The target is a bacterial DsrE/DsrF-like family protein: MKVVVSVTHGTDDPTQATLGVLAAKAAADQGHDVTLWLQGEGAVLANKHVYPHVQGVNMPAMKDAVEALVDKGVPFWVCKACGAARGVTEDNWVSTASYQGMGDFVGAALAADKNIDF

The starting design is a 67-residue minibinder: ATIAAILRSEAVREIIEAALREYERTGNRTGAVGKAFRLVKREFESLPEDTIDGIRRYIFGILQAAP

The predicted pose of the binder on its target:
């Protein structure tokens, strides 16, 4: 199935950020075609110097989950305005990251079989 | 080897083709990218991680553009 997982939290709410990444990983582990949409504070999760330090209490390691998603080819769609404002750029993001616009997100969300929001 | 020489190599071309065949077979773009990424890591395991990431990023862009 096609699944869009949206994550809107980063350093502001490490538990929600971690849960969103774990949900995306669970969907990818089940063999679904996953896109991770990162907006607001969630944009920082694409940054290789940030995501290892965003960690929900009593949860699997965020670092391991993000790296598993990248190894599985999951695209990290970074909201362009959000990412640029937070210094998330090609120089520091994971290899499946790209800037995307709100129109791209809406298109993907409408084409997806399921949308899961955090 | 320079990153440009690696990206023009037969090895990278074969990885892209294998991933495109997987995408056509399954309809799953994420899974096809995942296959390519595992092949890159295996083929270029001796290279610095930043170089492996660069190769992966190049291939990711090509596979995302596939219809």
């Amino acid at each position: 199935m096609k699944v869009v997982v949206s994550v809107t939290h980063g350093t502001d709410d490490p538990t929600q950020a971690t849960l969103g990444v774990l949900a995306a990983k669970a969907a990818a582990d089940q063999g679904h075609d996953v896109t991770l949409w990162l907006q607001g504070e969630g944009a920082v999760l694409a940054n290789k110097h940030v995501y290892p330090h965003v960690q929900g209490v009593n949860m699997p390691a965020m670092k391991d989950a993000v790296e598993a998603l990248v190894d599985k080819g999951v695209p990290f769609w970074v909201c362009k305005a959000c990412g640029a404002a937070r210094g998330v750029t090609e120089d520091n993001w994971v290899s499946t990251a790209s800037y995307q616009g709100m129109g791209d997100f809406v298109g993907a969300a409408l084409a997806a079989d399921k949308n899961i929001d955090f | 080897a320079t990153i440009a020489a690696i990206l023009r190599s037969e090895a990278v071309r074969e990885i892209i083709e294998a991933a495109l065949r997987e995408y056509e077979r399954t309809g799953n773009r994420t899974g096809a990218v995942g296959k390519a990424f595992r092949l890159v890591k295996r083929e270029f395991e001796s290279l610095p991680e930043d170089t492996i990431d660069g190769i992966r990023r190049y291939i990711f862009g090509i596979l995302q553009a596939a219809p």

The site spans strands, loops and a helix of the target. The binder's third helix and the loop before it meet target residues Gly31, Asp33, Val34, Val70, Gly73, Val74 and Thr96, while its fourth helix reaches Lys48, Asp71, Pro75, Trp93 and Thr96. All structures, and all effects on binding, are computed rather than measured. Each variant is compared with the baseline, the best design so far.

## Variant 1

Ala18Trp changes a second-helix residue with no lasting target contact, and Arg29Lys a third-helix residue that grazes target Asp33. The variant ranks lower. It has no reliable pose, so contacts cannot explain the decline.

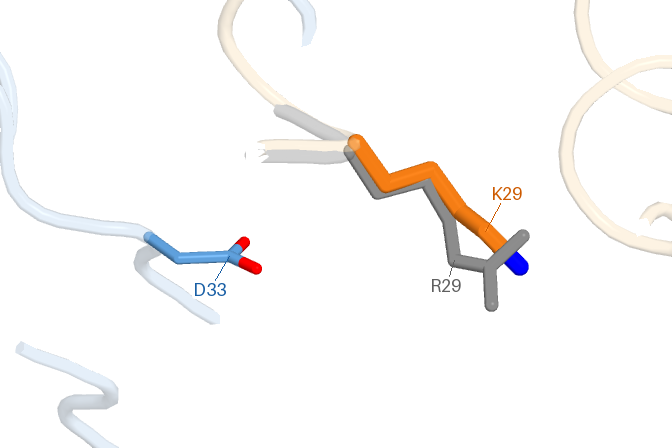
Arg29Lys near target Asp33, with the old side chain gray, the new one orange and the target blue. Only one of the repeated predictions is pictured each time, with dashes for its possible hydrogen bonds; the text goes by what most predictions agree on, which may be fewer bonds.

## Variant 2

Arg29Lys now accompanies Arg57Met, which replaces a fourth-helix arginine hydrogen-bonded to the backbone of target Trp93. Computed binding drops sharply. The pose is uncertain, but methionine's side chain cannot donate a hydrogen bond, which may contribute.

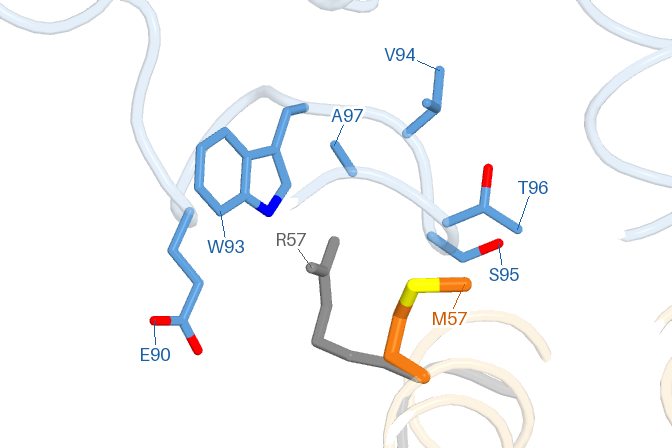
Arg57Met, overlaid on the earlier pose, near target Trp93 and Ser95.

## Variant 3

Arg57Met is paired with Asn28Gly, at a loop residue that hydrogen-bonds to the target's Gly31 backbone and rests against Asp33. The pair ranks below the baseline. No dependable pose emerges, though both substitutions remove polar side chains that plausibly hold the binder in place.

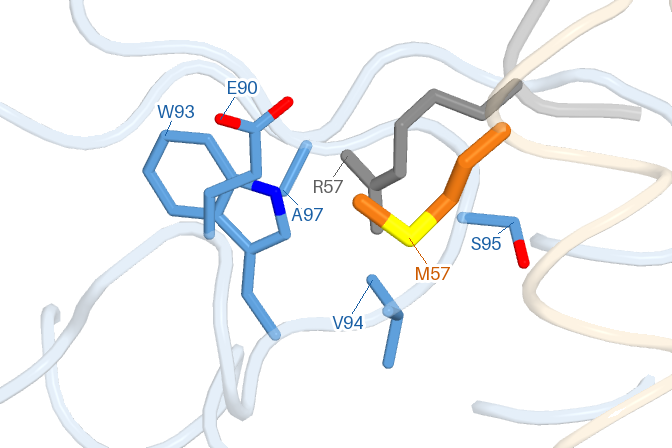
Arg57Met beside target Glu90, Trp93 and Ser95.

## Variant 4

Arg56Met replaces the fourth-helix salt-bridge partner of target Asp71, and Arg57Lys alters the residue bonded to target Trp93. Computed binding goes down, leaving the starting design as the baseline. The new contacts are unclear, but methionine lacks a charge, and lysine may not reproduce arginine's bonding geometry.

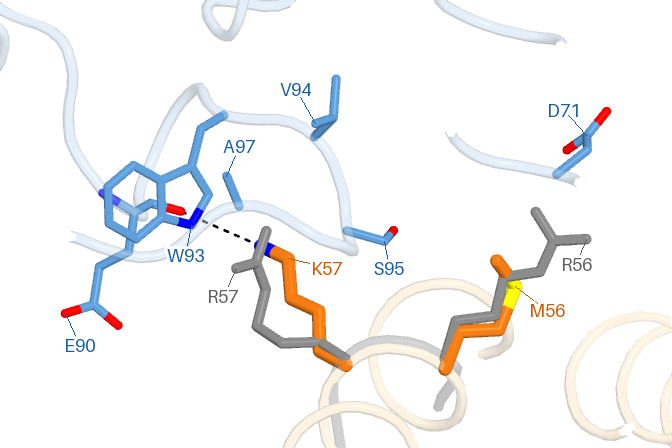
Arg56Met and Arg57Lys near target Asp71 and Trp93.

## Variant 5

Asp50Ala and Gly61Arg change two fourth-helix residues, neither in regular contact with the target. This variant ranks higher and becomes the baseline.

Ala50 makes no lasting contact, whereas Arg61 forms a salt bridge with target Glu90. Elsewhere, binder Arg57 settles against target Ser95, and binder Thr30 loses touch with target Gly73. The likeliest benefit is a long, positive side chain reaching a carboxylate that glycine could not, although the two substitutions are not separated.

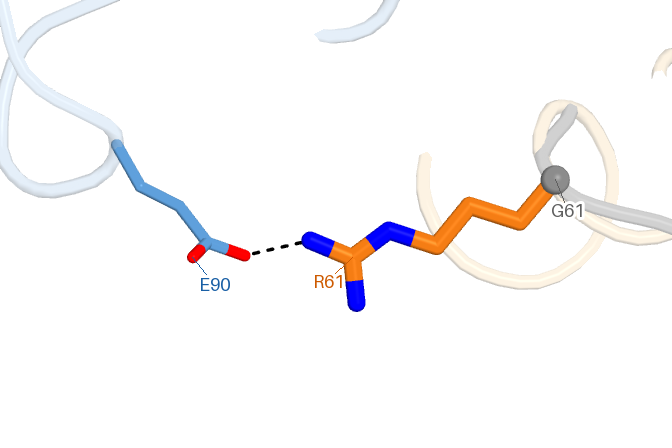
Gly61Arg beside target Glu90.

## Variant 6

Tyr23Leu changes a second-helix residue outside the interface, and Arg56Tyr replaces the arginine paired with target Asp71. Computed binding goes up, and both substitutions are carried forward.

Leu23 stays outside the interface. Tyr56 hydrogen-bonds to target Asp71 and lies against Val70 and Ser95, while binder Phe37 gains contact with target Asp71 and Gly73. Tyrosine probably suits this mixed surface because its ring supplies packing while its hydroxyl keeps a polar link.

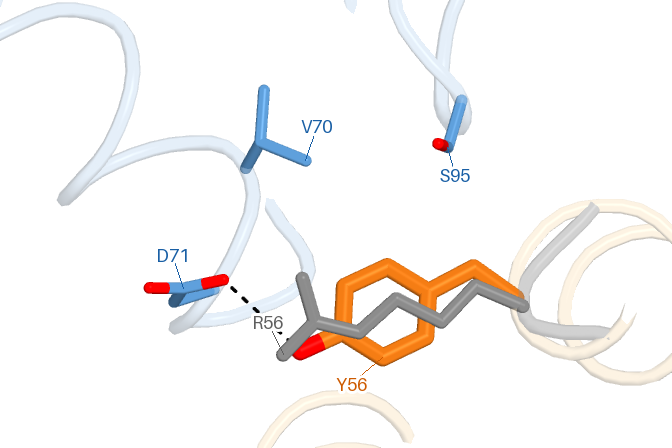
Arg56Tyr among target Val70, Asp71 and Ser95.

## Variant 7

Arg29Gln and Arg61Gln replace the arginines that respectively brush target Asp33 and pair with target Glu90. The result ranks far lower. Gln29 bonds to Asp33 through its own backbone, but Gln61 has no stable partner. The lost salt bridge is a likely cause, as is having less positive charge near these acidic residues.

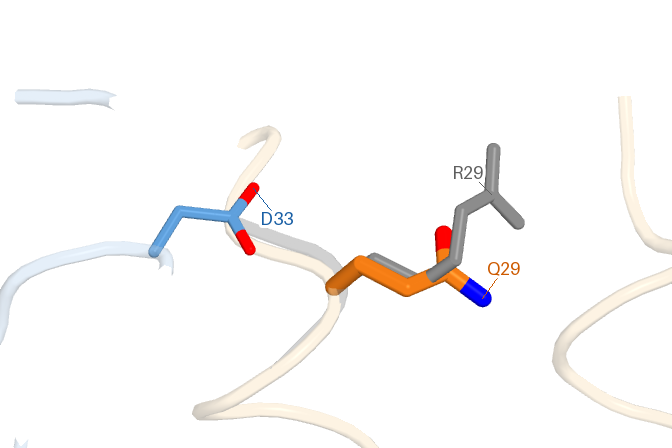
Arg29Gln next to target Asp33.

## Variant 8

Thr30Ala and Tyr56Ala shorten two interface side chains. Binder Thr30 hydrogen-bonds to target Asp33 and the Val34 backbone and nestles against Val74; binder Tyr56 touches target Val70, Asp71 and Ser95. Computed binding falls steeply. No pose is trustworthy, and the loss of hydroxyl and bulk at either position could be responsible.

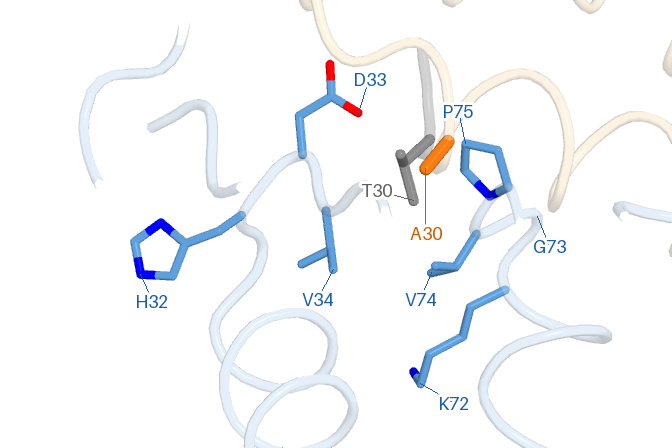
Thr30Ala near target Asp33, Val34 and Val74.

## Variant 9

Ile6Leu alters a first-helix residue with no regular target contact, and Tyr56Arg removes the ring lying on target Val70 and Ser95. The variant ranks lower.

Leu6 remains uninvolved. Arg56 regains its salt bridge with target Asp71, but binder Phe37 loses contact with Asp71 and Gly73. This mirrors variant 6 and suggests that tyrosine's packing is worth more here than the charge pair.

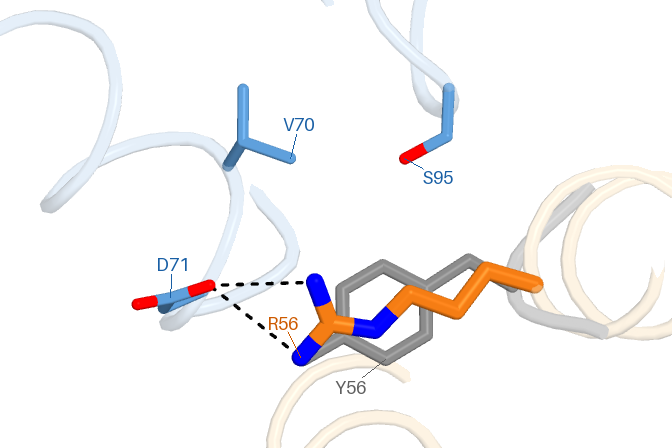
Tyr56Arg among target Val70, Asp71 and Ser95.

## Variant 10

Phe60Val shrinks a fourth-helix residue that covers target Pro75 and Thr96, while Arg61Met replaces the partner of target Glu90. Computed binding is much lower. The binder cannot be placed reliably; lost charge, lost ring contact or both may matter.

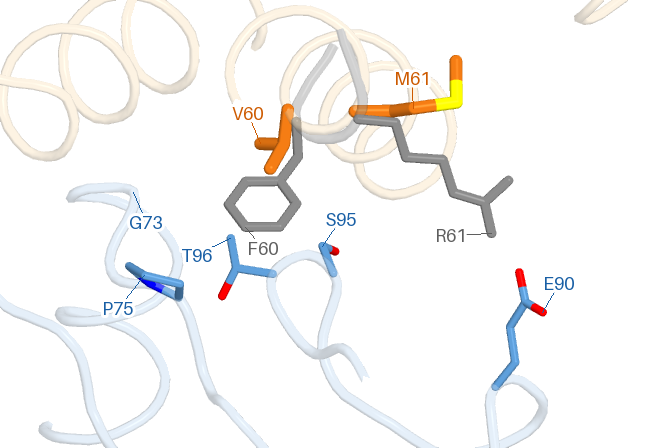
Phe60Val and Arg61Met, overlaid on the earlier pose, near target Pro75, Glu90 and Thr96.

## Variant 11

Arg57Phe replaces a residue that touches target Trp93 and Ser95 but sits near the similarly charged Lys48. Phe60His puts a more polar ring at the contact with target Pro75 and Thr96. Together they rank far lower. The pose is unresolved, but any relief of charge repulsion is apparently outweighed, perhaps by losing the hydrogen bond to Trp93.

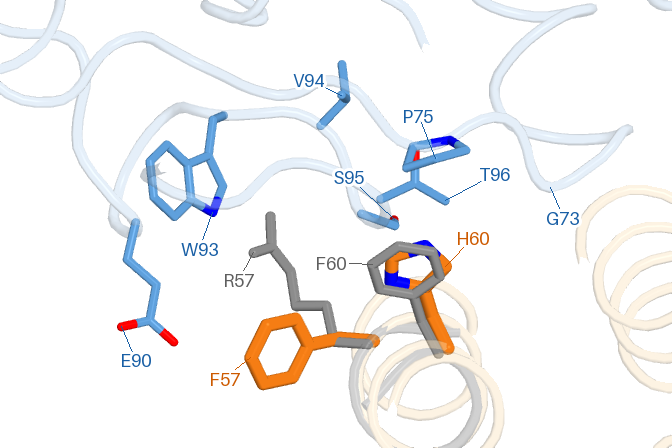
Arg57Phe and Phe60His, overlaid on the earlier pose, near target Pro75, Trp93 and Thr96.

## Variant 12

Phe60Trp enlarges the ring on target Pro75 and Thr96, and Arg61Ala truncates the side chain reaching target Glu90. Computed binding goes down markedly.

Trp60 keeps the ring's contacts, but the salt bridge disappears. Binder Asn28 also loses its bond to target Gly31, and binder Thr30 loses part of its hold on target Asp33. The larger ring or the missing charge may shift the whole binder.

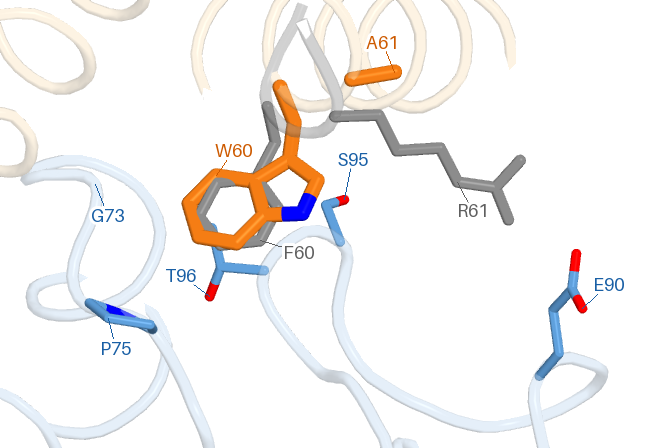
Phe60Trp and Arg61Ala near target Pro75, Glu90 and Thr96.

## Variant 13

Gly34Ser and Phe37Tyr each add a hydroxyl to the third helix. The glycine skims target Asp71, Lys72 and Gly73, and the phenylalanine presses on target Val70, Asp71, Gly73 and Thr96. This variant ranks far below the baseline. It yields no convincing pose, possibly because the patch has little room for added polar atoms.

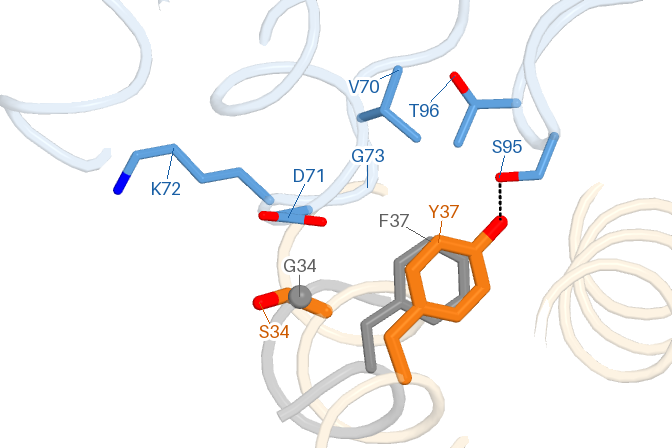
Gly34Ser and Phe37Tyr near target Val70, Asp71, Gly73 and Thr96.

## Variant 14

Leu47Glu, in a loop, and Ala50Asp, which restores the starting residue, affect positions without lasting target contacts. Computed binding goes up, and both enter the baseline. Neither new residue engages the target, so the contacts do not explain the gain.

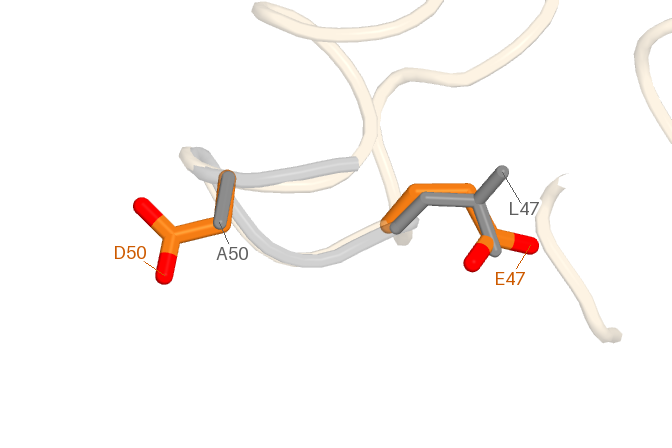
Leu47Glu and Ala50Asp, with no target residue close enough to draw.

## Variant 15

Thr30Leu replaces the threonine bonded to target Asp33 and Val34, Val33Thr alters the residue against target Gly73, and Phe60Leu removes the ring on target Pro75 and Thr96. The combination ranks far lower. Its placement is uncertain, but leucine's lack of a hydroxyl at position 30 is one plausible cause.

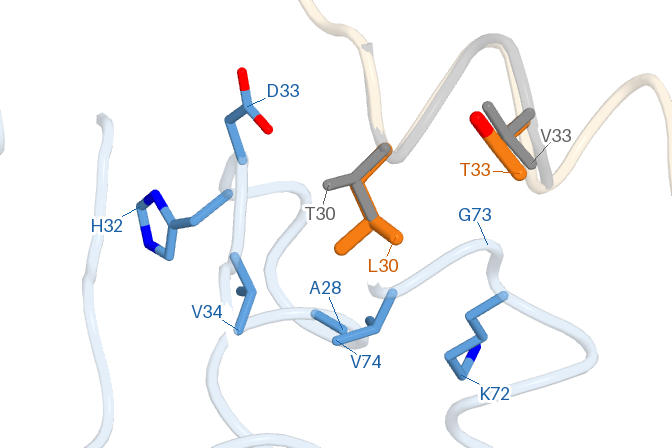
Thr30Leu and Val33Thr, overlaid on the earlier pose, near target Asp33, Val34 and Gly73.

## Variant 16

Glu22Asp shortens a second-helix residue outside the interface, Val33Ile enlarges the one against target Gly73, and Phe60Ser replaces the ring on target Pro75 and Thr96. The variant ranks higher, and all three substitutions are kept.

Asp22 stays uninvolved, Ile33 still meets Gly73, and Ser60 touches only Thr96. Binder Gln64 now lies on Pro75 and hydrogen-bonds to the Thr96 backbone, while the backbone of binder Arg29 bonds to target Asp33. Binder Tyr56 gives up target Val70 and Asp71. The small serine may let Gln64 approach, though no substitution can be credited alone.

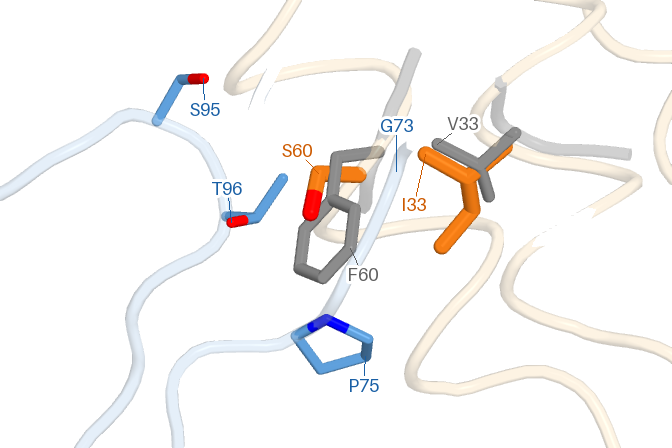
Phe60Ser and Val33Ile near target Gly73, Pro75 and Thr96.

## Variant 17

Asn28Tyr and Thr30Met enlarge the residues that hydrogen-bond to target Gly31, Asp33 and Val34. A large fall in computed binding follows. No reliable pose is found; bulkier side chains probably disrupt this close polar network.

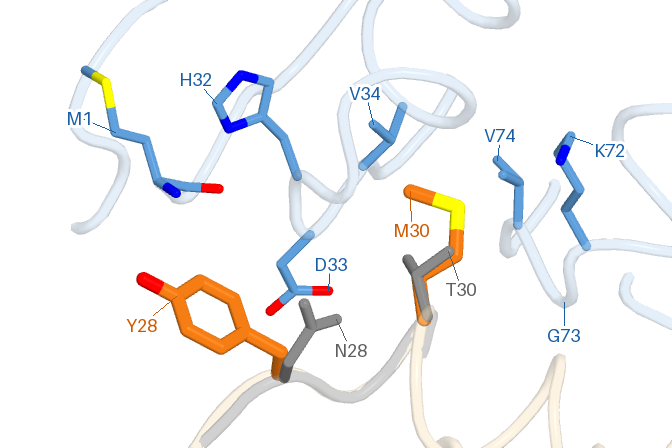
Asn28Tyr and Thr30Met, overlaid on the earlier pose, near target His32, Asp33 and Val34.

## Variant 18

Phe37Tyr adds a hydroxyl to the ring beside target Val70 and Gly73, Asp53Glu lengthens the fourth-helix salt-bridge partner of target Lys48, and Tyr56Phe strips the hydroxyl from the ring on target Ser95. The variant ranks much lower. Its contacts are unresolved, but sharing Phe37Tyr with variant 13 casts suspicion on that substitution.

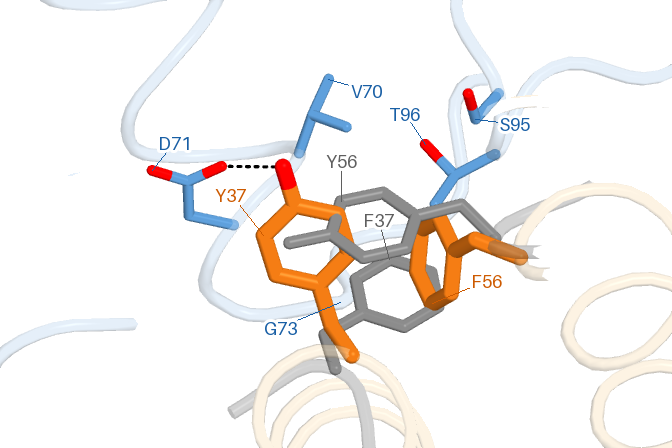
Phe37Tyr and Tyr56Phe near target Val70, Asp71 and Ser95.

## Variant 19

Phe37Trp expands the ring beside target Val70 and Gly73, and Arg57Val replaces the arginine lying along target Trp93 and Ser95. Computed binding goes far down. The pose is doubtful, but tryptophan may crowd its patch, and valine's side chain cannot hydrogen-bond to Trp93.

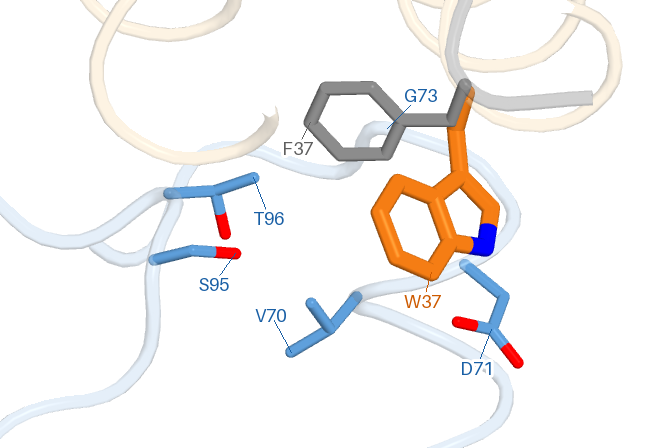
Phe37Trp, overlaid on the earlier pose, near target Val70, Gly73 and Thr96.

## What the target wants

The best design is variant 16, whose computed binding is far above that of the start: ATIAAILRSEAVREIIEAALRDLERTGNRTGAIGKAFRLVKREFESEPEDTIDGIYRYISRILQAAP

It carries Glu22Asp, Tyr23Leu, Val33Ile, Leu47Glu, Arg56Tyr, Phe60Ser and Gly61Arg, and its interface is predicted with confidence.

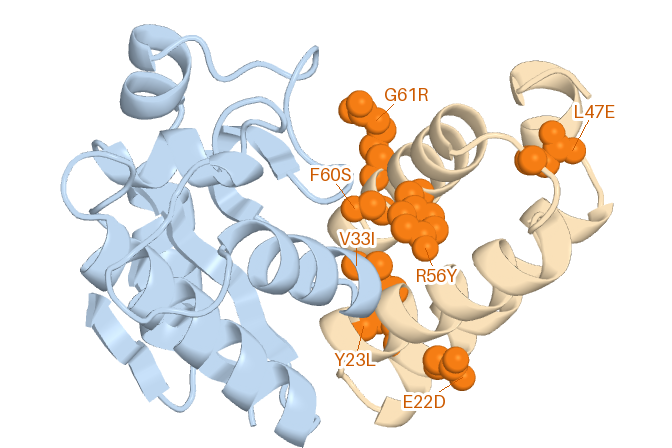
The final complex, with the target pale blue, the binder pale orange and side chains that differ from the start as orange spheres.

The predictions favor compact hydrogen-bonding residues at binder positions 28 and 30, facing target Gly31, Asp33 and Val34. They also favor a branched hydrophobic residue at 33 and phenylalanine at 37, both against target Gly73. In the final model, binder Lys41 and Asp53 form salt bridges with target Asp71 and Lys48, respectively.

Along the fourth helix, the preferred residues are tyrosine at 56, against target Ser95, and arginine at 57, bonding to the backbone of target Trp93. Position 60 need not be aromatic, since serine serves when binder Gln64 covers target Pro75. Arginine is favored at 61, although its salt bridge to target Glu90 is not among the final contacts.

The predictions argue against bulky residues at 28 and 30, losing the hydroxyl at 30, enlarging the ring at 37, and replacing arginine at 57 or 61. Because every variant combines substitutions, each of these preferences remains an inference.